# Side-chain changes in a minibinder against a Xenorhabdus tail fiber protein

The target was a tail fiber protein from Xenorhabdus.

Target sequence: MTITYKELRERKIKLDEKRIENMNRVREEALALIDKYTESLQLENESWDDYQGNQNSYVTTGILYDDGTFRKCDINSVTIDDYSTISFFISTVIDDSPRGGSFIPVGVTLWIGDDDRTHVRIGEDSDGIKVINNNWDRVCFRLKDKVFIGISKTELTY

Starting binder sequence: SDKKIFKEDLKIIFKLIKKSKKIFRKRKFSVYDLIVLANATQKANLWQDVLDKNLAKDWSGFVKDGAKLIKKLKRLLKKLKQ

Backbone model:
């Protein structure tokens, strides 16, 4: 079989199309993860009222910087890297009293693997978790586990 | 009562100052250190807003003590960010 320049160009185009497809998919999958996590906590239509009367979400997304700054940001504004990987923090409020608002952010890294499936790495775990047939149970369990560890390690409760 | 709640808030701020001082002595921060600092920043900002809105003005002595603690916490956190 003789490979032509046309075939090489077509292979490059297909790879570029797959990369763009995966970039779109990782953002959609990150939104699905956030929804499934919120749902697994039975919080999908819940908010808490702060001392000013503002309603606040229990689950938010953002970036935890190495200087101790946590900045809330919409998942749609998070940069997807050259390998179609999105990285962000999911924050869970652990004190919903009006002057509370203590929170535990947990790192999330999400990508589409070579198996064309979603993979999620939670915190600094060495391995990712595969999402099969839209089943986020293992991911949600690990997120909750990291929140429990975070509560114990930070001792933010009073 | 509001006085009891204010006292509890001051205890929380004092705890956060102590935790921040311990983190300040480290050369490398864990993710849990960063979570503590992020929560300390949020608490300092919330309490400053309470003071600015005079939500505790009937407790002037406690307000002065609270303002001092919040200022100390903000100074510690600012040093970390430099």
């Amino acid at each position: 079989m003789t490979i032509t320049y046309k075939e090489l160009r077509e292979r490059k185009i297909k790879l570029d199309e797959k990369r763009i497809e995966n970039m779109n998919r990782v953002r959609e999958e990150a939104l699905a993860l956030i929804d499934k996590y919120t749902e697994s906590l039975q919080l999908e239509n819940e908010s808490w009222d702060d001392y000013q009367g503002n309603q606040n979400s229990y689950v938010t997304t953002g970036i935890l910087y190495d200087d101790g700054t946590f900045r809330k940001c919409d998942i749609n504004s998070v940069t997807i890297d050259d390998y179609s990987t999105i990285s962000f923090f999911i924050s869970t409020v652990i004190d919903d009293s009006p002057r509370g608002g203590s929170f535990i952010p947990v790192g999330v890294t999400l990508w589409i693997g070579d198996d064309d499936r979603t993979h999620v790495r939670i915190g600094e775990d060495s391995d990712g978790i595969k999402v099969i047939n839209n089943n986020w149970d293992r991911v949600c369990f690990r997120l909750k586990d990291k929140v429990f560890i975070g509560i114990s390690k930070t001792e933010l409760t009073y | 009562s509001d006085k009891k709640i204010f006292k509890e808030d001051l205890k929380i701020i004092f705890k956060l100052i102590k935790k921040s001082k311990k983190i300040f002595r480290k050369r490398k921060f864990s993710v849990y250190d960063l979570i503590v600092l992020a929560n300390a920043t949020q608490k300092a900002n919330l309490w400053q807003d309470v003071l600015d809105k005079n939500l505790a003005k009937d407790w002037s002595g406690f307000v002065k003590d609270g303002a001092k603690l919040i200022k100390k916490l903000k100074r510690l956190l600012k040093k970390l960010k430099q």

All structures and binding outcomes described here were predicted from models of the target–binder complex, and none was measured.

## The edge near target Tyr51 and the first helix

The first variant, D49L/K53S, was predicted to be tolerated, with no real gain or loss. In the binder's second helix, Asp49 had hydrogen-bonded to target Tyr51 and Gln52, which Leu49 only grazed, and Ser53 gave up the faint contact of Lys53 with target Gln52. These polar contacts appeared dispensable, although new bonds from binder Lys15 to the target backbone may have compensated. The starting design was retained.

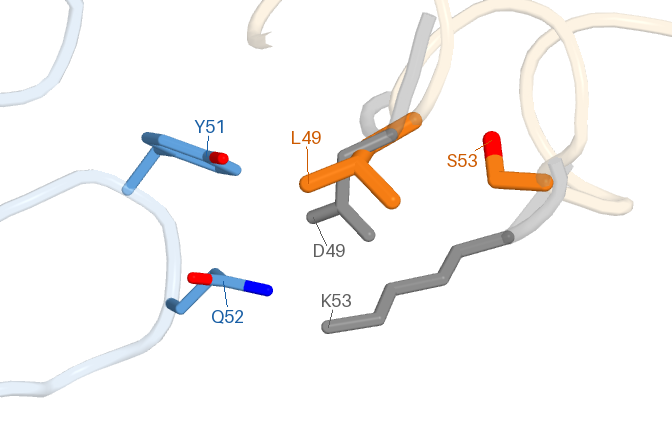
D49L/K53S beside target Tyr51 and Gln52, with old side chains in gray, new ones in orange and target residues in blue. These views use one predicted model apiece and draw its polar contacts as dashes; some don't hold up in repeat predictions, and the text doesn't count them.

With F24M, in the first helix, predicted affinity increased. Neither phenylalanine nor methionine made a lasting contact with the target, so direct contacts did not explain the gain. Binder Trp47 newly packed against target Arg99, perhaps because the more flexible methionine let the helices settle differently. This variant became the best design so far.

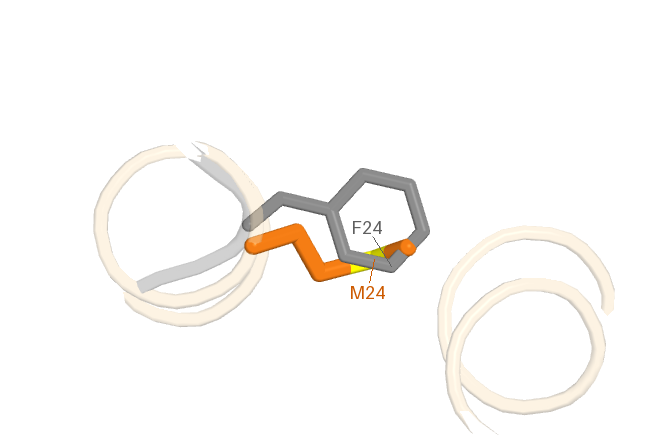
The F24M change, with no target residue near enough to be drawn.

## The second helix and the target strand around Phe103

D9E/N39L was predicted to be severely damaging. Binder Asp9, in the first helix, had formed a salt bridge with target Arg99, while Asn39, in the second, had hydrogen-bonded to the backbone of target Phe103 and rested against Phe103 and Leu156. The binder moved, and neither replacement held a contact. Leucine cannot reproduce an amide's hydrogen bonds, a plausible cause, although the two changes were not separated.

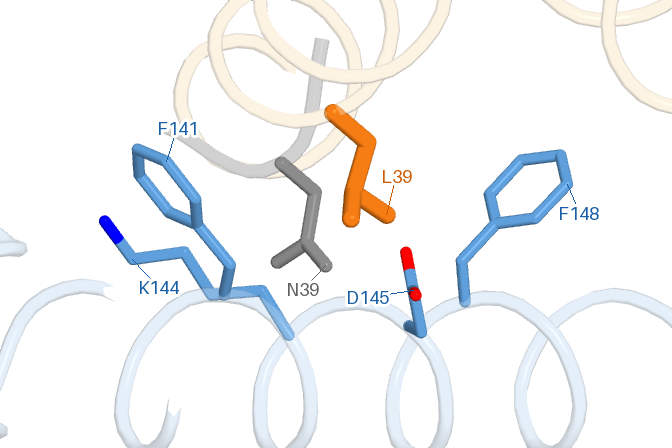
N39L, with the old binder laid onto the new pose, near target Phe141, Lys144, Asp145 and Phe148.

Under V31W/V36S the modelled interface deteriorated. Binder Val31 had scarcely reached the target, whereas Trp31 lay against target Ile104, Val106, Lys146 and Gly150 and bonded to the Pro105 backbone. However, binder Ser36 lost most of valine's contact with target Thr154, and binder Gln42 lost its bond to target Gly101. The indole may have displaced the second helix, or serine may have left it poorly packed.

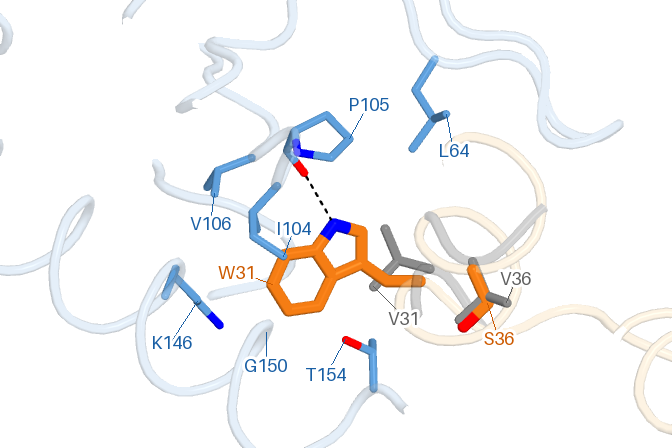
V31W/V36S among target residues including Ile104, Pro105, Lys146 and Thr154.

For I12W/N39I, predicted affinity decreased sharply. Binder Ile12, in the first helix, had leaned on target Tyr158, and binder Asn39 had bonded to the target strand. The variant could not be placed reliably, leaving its contacts unknown. A branched, nonpolar isoleucine would remove that hydrogen bond, but the bulk of tryptophan could also have contributed.

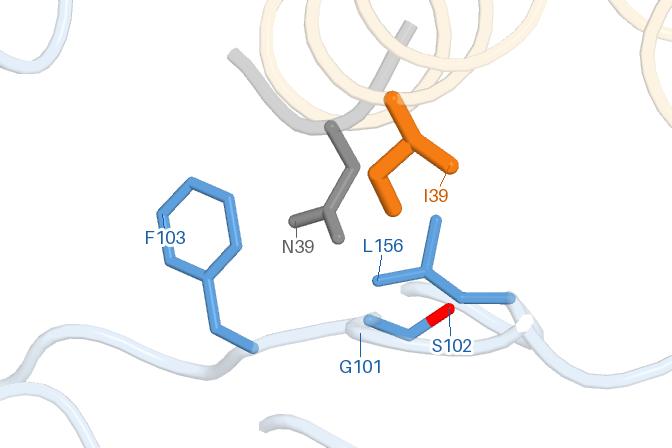
N39I laid onto the earlier design's pose, beside target Gly101, Ser102, Phe103 and Leu156.

The single change L37K was predicted to be highly damaging. Binder Leu37 had only brushed target Gly68, and the variant yielded no trustworthy binding arrangement. So faint a contact could hardly account for the loss. Leucine may instead have supported the packing of the second helix, at a site too enclosed for a charged amine.

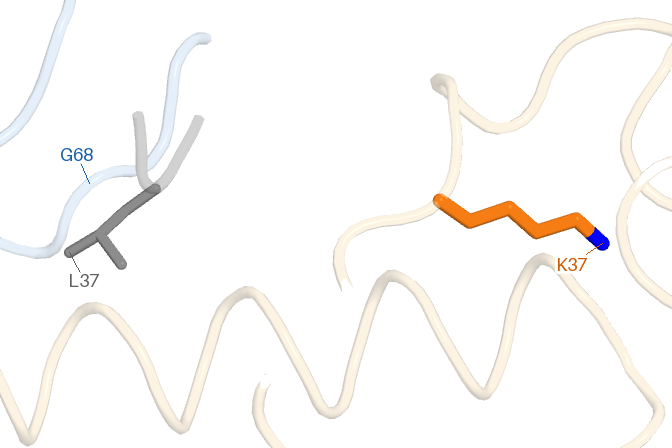
L37K superimposed on the earlier design's pose, next to target Gly68.

When N39H/L46K was introduced, the modelled interface deteriorated greatly. Binder Asn39 had engaged target Phe103, and binder Leu46, farther along the helix, had lain against target Tyr51 and Arg99. The new placement was too uncertain to interpret. Histidine may have fitted the amide's site poorly, or lysine may have been repelled by the target arginine.

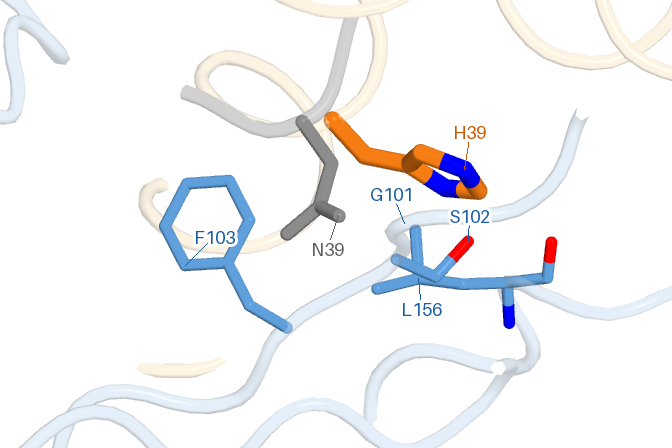
N39H overlaid on the earlier design's pose, with target Gly101, Ser102, Phe103 and Leu156.

## The target helix at Thr154 and the loops at Arg99 and Asp67

Y32W/K53Q left predicted affinity essentially unchanged. Binder Trp32 covered the same target residues as tyrosine had, namely Ile149, Gly150, Lys153 and Thr154, suggesting that either flat aromatic ring suited this helical surface. At the other end of the second helix, Gln53 traded a marginal contact with target Gln52 for a hydrogen bond to Tyr51, without evident benefit. The best design so far still carried only F24M.

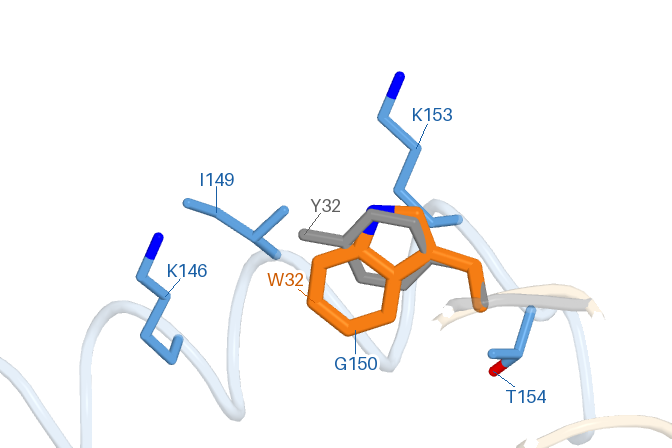
Y32W beside target Lys146, Ile149, Gly150, Lys153 and Thr154.

K43Y/G61P was predicted to be strongly advantageous. Binder Lys43 had bonded to the backbone of target Arg99, whereas Tyr43 lay against target Gly100 and Ser102. In the third helix, Pro61 met target Arg99, where glycine had made no steady contact. The binder also shifted, bringing its Tyr32 and Asp33 to target Tyr158 and releasing the bonds from its Lys19 to target Thr154 and Glu155. This repositioning may have produced the gain, which could not be assigned to either change alone. Both were carried forward.

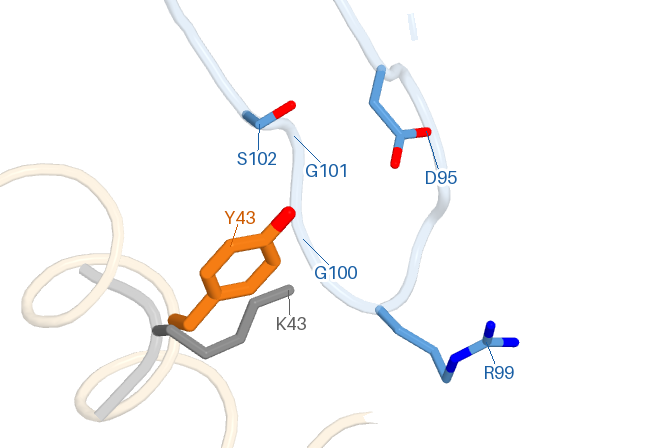
K43Y with target Asp95, Arg99, Gly100, Gly101 and Ser102.

With K21R/L34K, the modelled interface improved. Binder Lys21 had hardly reached target Asp67 and Thr69, but Arg21 hydrogen-bonded to Thr69 and to the Asp67 backbone. Binder Lys34 preserved leucine's packing against target Leu64 and Asp66 while adding a salt bridge to Asp66, and binder Arg25 newly paired with target Asp67. Long, positively charged side chains seemed to suit this acidic loop, offering both packing and charge complementarity. The pair joined the best design so far.

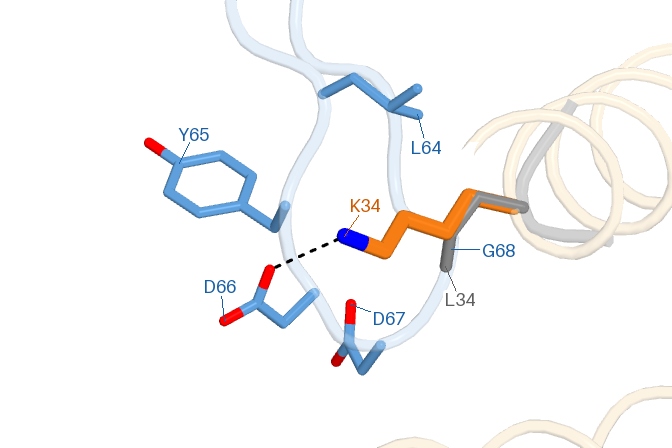
L34K alongside target Leu64, Tyr65, Asp66, Asp67 and Gly68.

Y32E caused a large decrease in predicted affinity. Binder Tyr32 had spanned target Gly150, Lys153, Thr154 and Tyr158, whereas glutamate reached only Lys153 and Thr154. The binder changed position, and its Arg21 came away from target Asp67 and Thr69. Given the earlier tolerance of tryptophan, this site probably needed a broad aromatic face that a smaller, charged side chain could not supply.

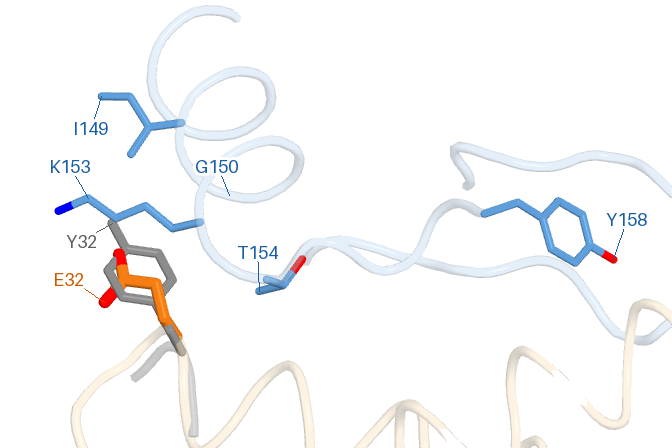
Y32E near target Ile149, Gly150, Lys153, Thr154 and Tyr158.

M24L/Y43K was predicted to be tolerated. Binder Leu24 rested against target Asp67, as methionine now did, and binder Lys43 kept the contact with target Gly100 but not Ser102. Tyrosine therefore seemed unnecessary at position 43 in this background, despite having arrived with a large predicted gain. Neither change was kept.

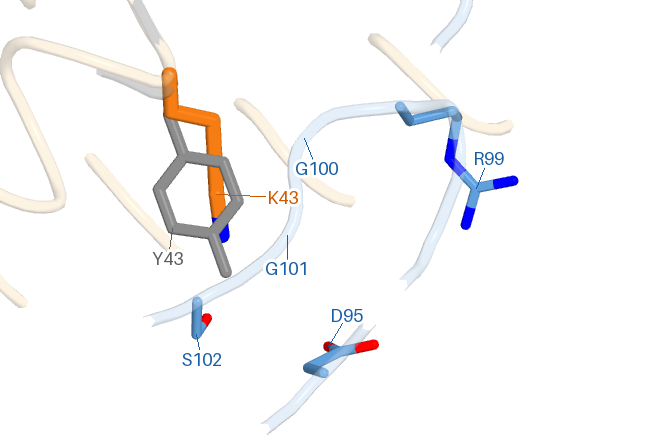
Y43K beside target Asp95 and the stretch from Arg99 to Ser102.

## Contacts around target Gln52, Tyr158 and Pro105

The modelled interface was neither better nor worse for L46Q/A56E. Binder Gln46 largely gave up leucine's packing against target Gln52 and Arg99. In the binder loop after the second helix, Glu56 hydrogen-bonded to target Tyr51, which alanine had simply touched. Either the effects offset each other or this edge accepted polar and nonpolar groups alike. The variant was set aside.

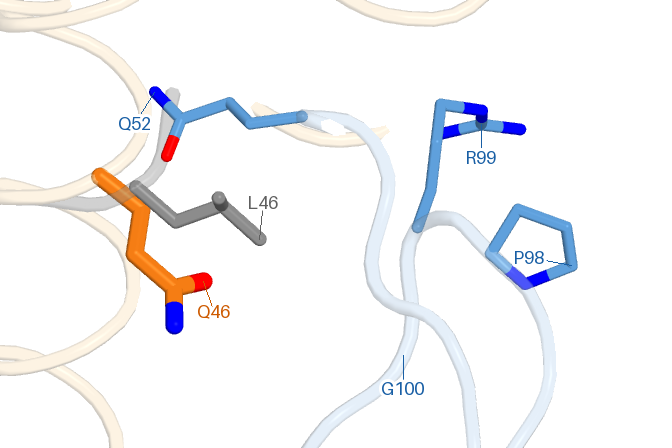
L46Q with target Gln52, Pro98, Arg99 and Gly100.

Predicted affinity held roughly level with D33V/D49P. Binder Asp33 had hydrogen-bonded to target Tyr158 through both backbone and side chain, whereas valine made no persistent contact. Binder Pro49 stayed against target Gln52 without aspartate's hydrogen bond, and binder Lys53 bonded to Gln52 instead. Neither aspartate appeared essential, and proline may have been accommodated because it lay toward the end of the helix. The changes were not adopted.

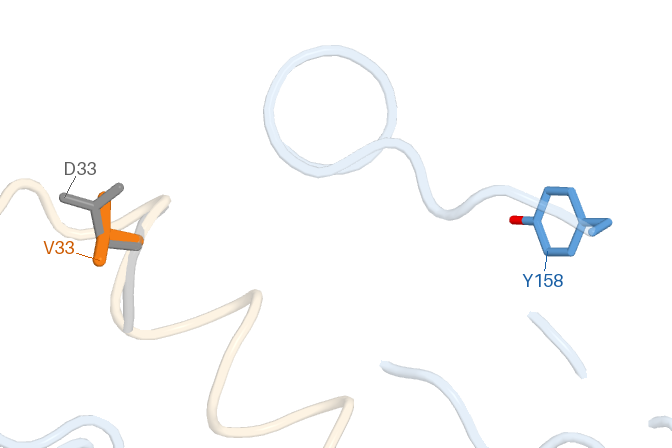
D33V next to target Tyr158.

R21K/I35A was predicted to be very damaging. Binder Lys21 lost arginine's bonds to target Asp67 and Thr69, and binder Ala35 touched only target Pro105, where isoleucine had also reached Ile104 and Thr154. The binder shifted, withdrawing its Met24 and Arg25 from target Asp67. Because earlier designs had accommodated Lys21, the lost hydrophobic bulk at position 35 was the likelier cause, although no variant isolated it.

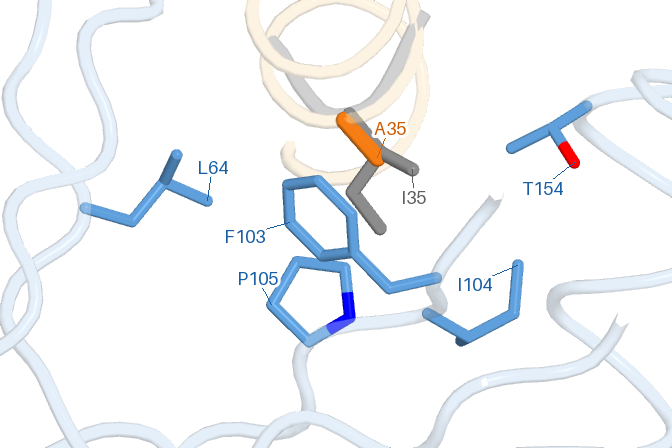
I35A among target Leu64, Phe103, Ile104, Pro105 and Thr154.

## Target Asp67 and the segment from Arg99 to Phe103

M24T/F62Q made little difference to predicted affinity. Binder Thr24 maintained the contact with target Asp67. In the third helix, Gln62 replaced phenylalanine's packing against target Tyr51 and Arg99 with a hydrogen bond to Arg99. Binder Trp47 now lay against both of those residues, possibly standing in for the missing ring. The best design so far remained in place.

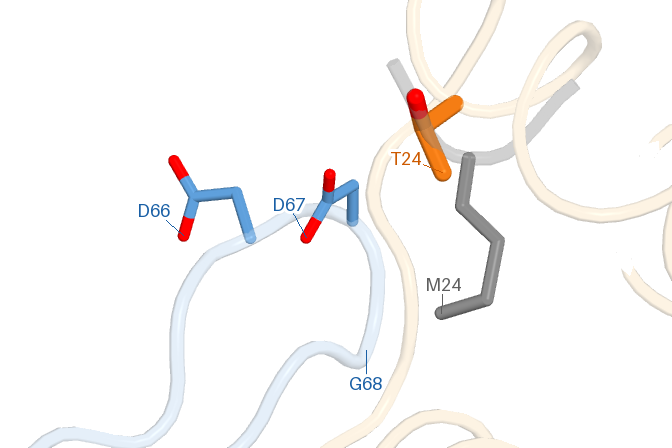
M24T beside target Asp66, Asp67 and Gly68.

On its own, M24L was predicted to be tolerated. Leucine met target Asp67 just as methionine had, although binder Gln42 lost its bond to the backbone of target Gly101. The similar results with methionine, leucine and threonine suggested that the earlier gain at position 24 owed more to removing phenylalanine than to any special property of methionine. Met24 was retained.

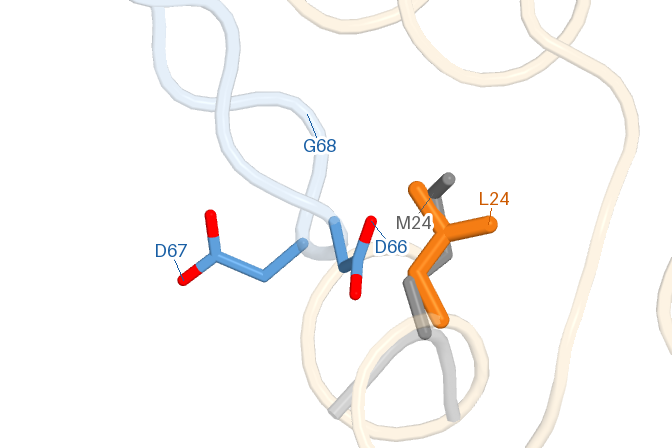
M24L alongside target Asp66, Asp67 and Gly68.

With Y43K/P61E, the modelled interface fared about as well as before. Binder Lys43 touched target Gly100 and hydrogen-bonded to Ser102 in place of tyrosine's packing, while binder Glu61 rested on target Arg99 as proline had. Neither residue introduced by K43Y/G61P thus seemed specifically required at this stage. Replacing the flexible Gly61 with a residue able to reach the target may have been what mattered, but this was not tested alone. The variant was not carried forward.

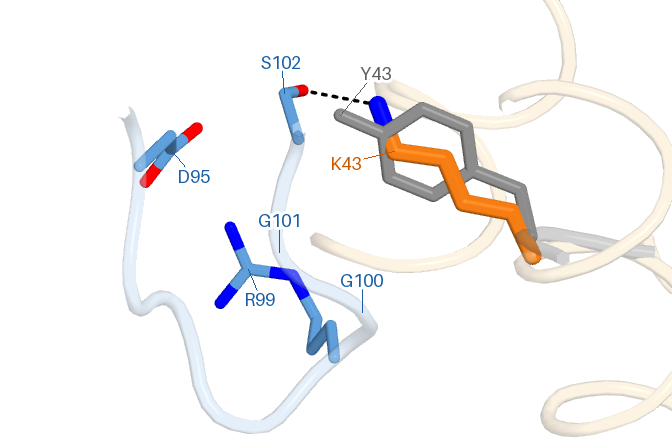
Y43K near target Asp95, Arg99, Gly100, Gly101 and Ser102.

For N39E/K72R, predicted affinity decreased. Binder Glu39 kept a hydrogen bond to the backbone of target Phe103 and added one to Ser102, but no longer packed against Phe103. In the third helix, Arg72 preserved lysine's contacts with target Thr154 and Tyr158 but lost the salt bridge to Glu155. Either loss, or the cost of placing a carboxylate within the interface, could have been responsible.

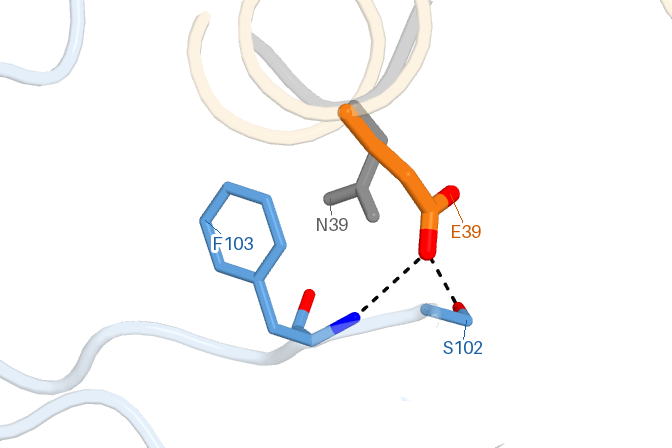
N39E beside target Ser102 and Phe103.

## The interface as a whole

The best design overall carried K21R/F24M/L34K/K43Y/G61P. Its complex was modelled with confidence, and its predicted binding was much better than that of the starting design.

Final binder sequence: SDKKIFKEDLKIIFKLIKKSRKIMRKRKFSVYDKIVLANATQYANLWQDVLDKNLAKDWSPFVKDGAKLIKKLKRLLKKLKQ

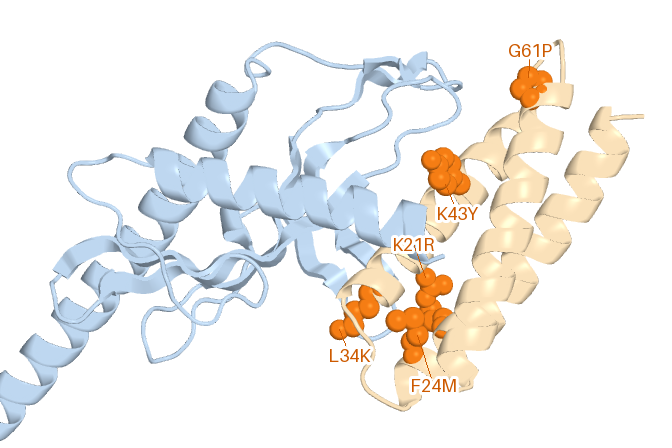
The whole final complex, with the target in pale blue, the binder in pale orange and side chains that differ from the start as orange spheres.

The predictions favored an interface built on the binder's second helix, with an aromatic ring at position 32 against the target helix, a substantial hydrophobic side chain at 35 beside target Ile104 and Pro105, and leucine at 37. They also favored asparagine at 39 against target Phe103: every variant replacing it fared worse, although each carried a second change.

Around this core, the models preferred binder Arg21 and Lys34, introduced together, facing the acidic target loop at Asp66 and Asp67, and a nonaromatic residue at 24. Proline or glutamate at binder position 61 reached target Arg99, and binder Lys72 supplied a salt bridge to target Glu155. Binder positions 33, 43, 49, 53, 56 and 62 accepted the alternatives tried, and 46 accepted glutamine.

The predictions argued most directly against glutamate at binder position 32 and lysine at 37. On the less certain evidence of paired changes, they also disfavored shrinking Ile35, replacing Asn39, and combining a bulky residue at 31 with a small polar one at 36.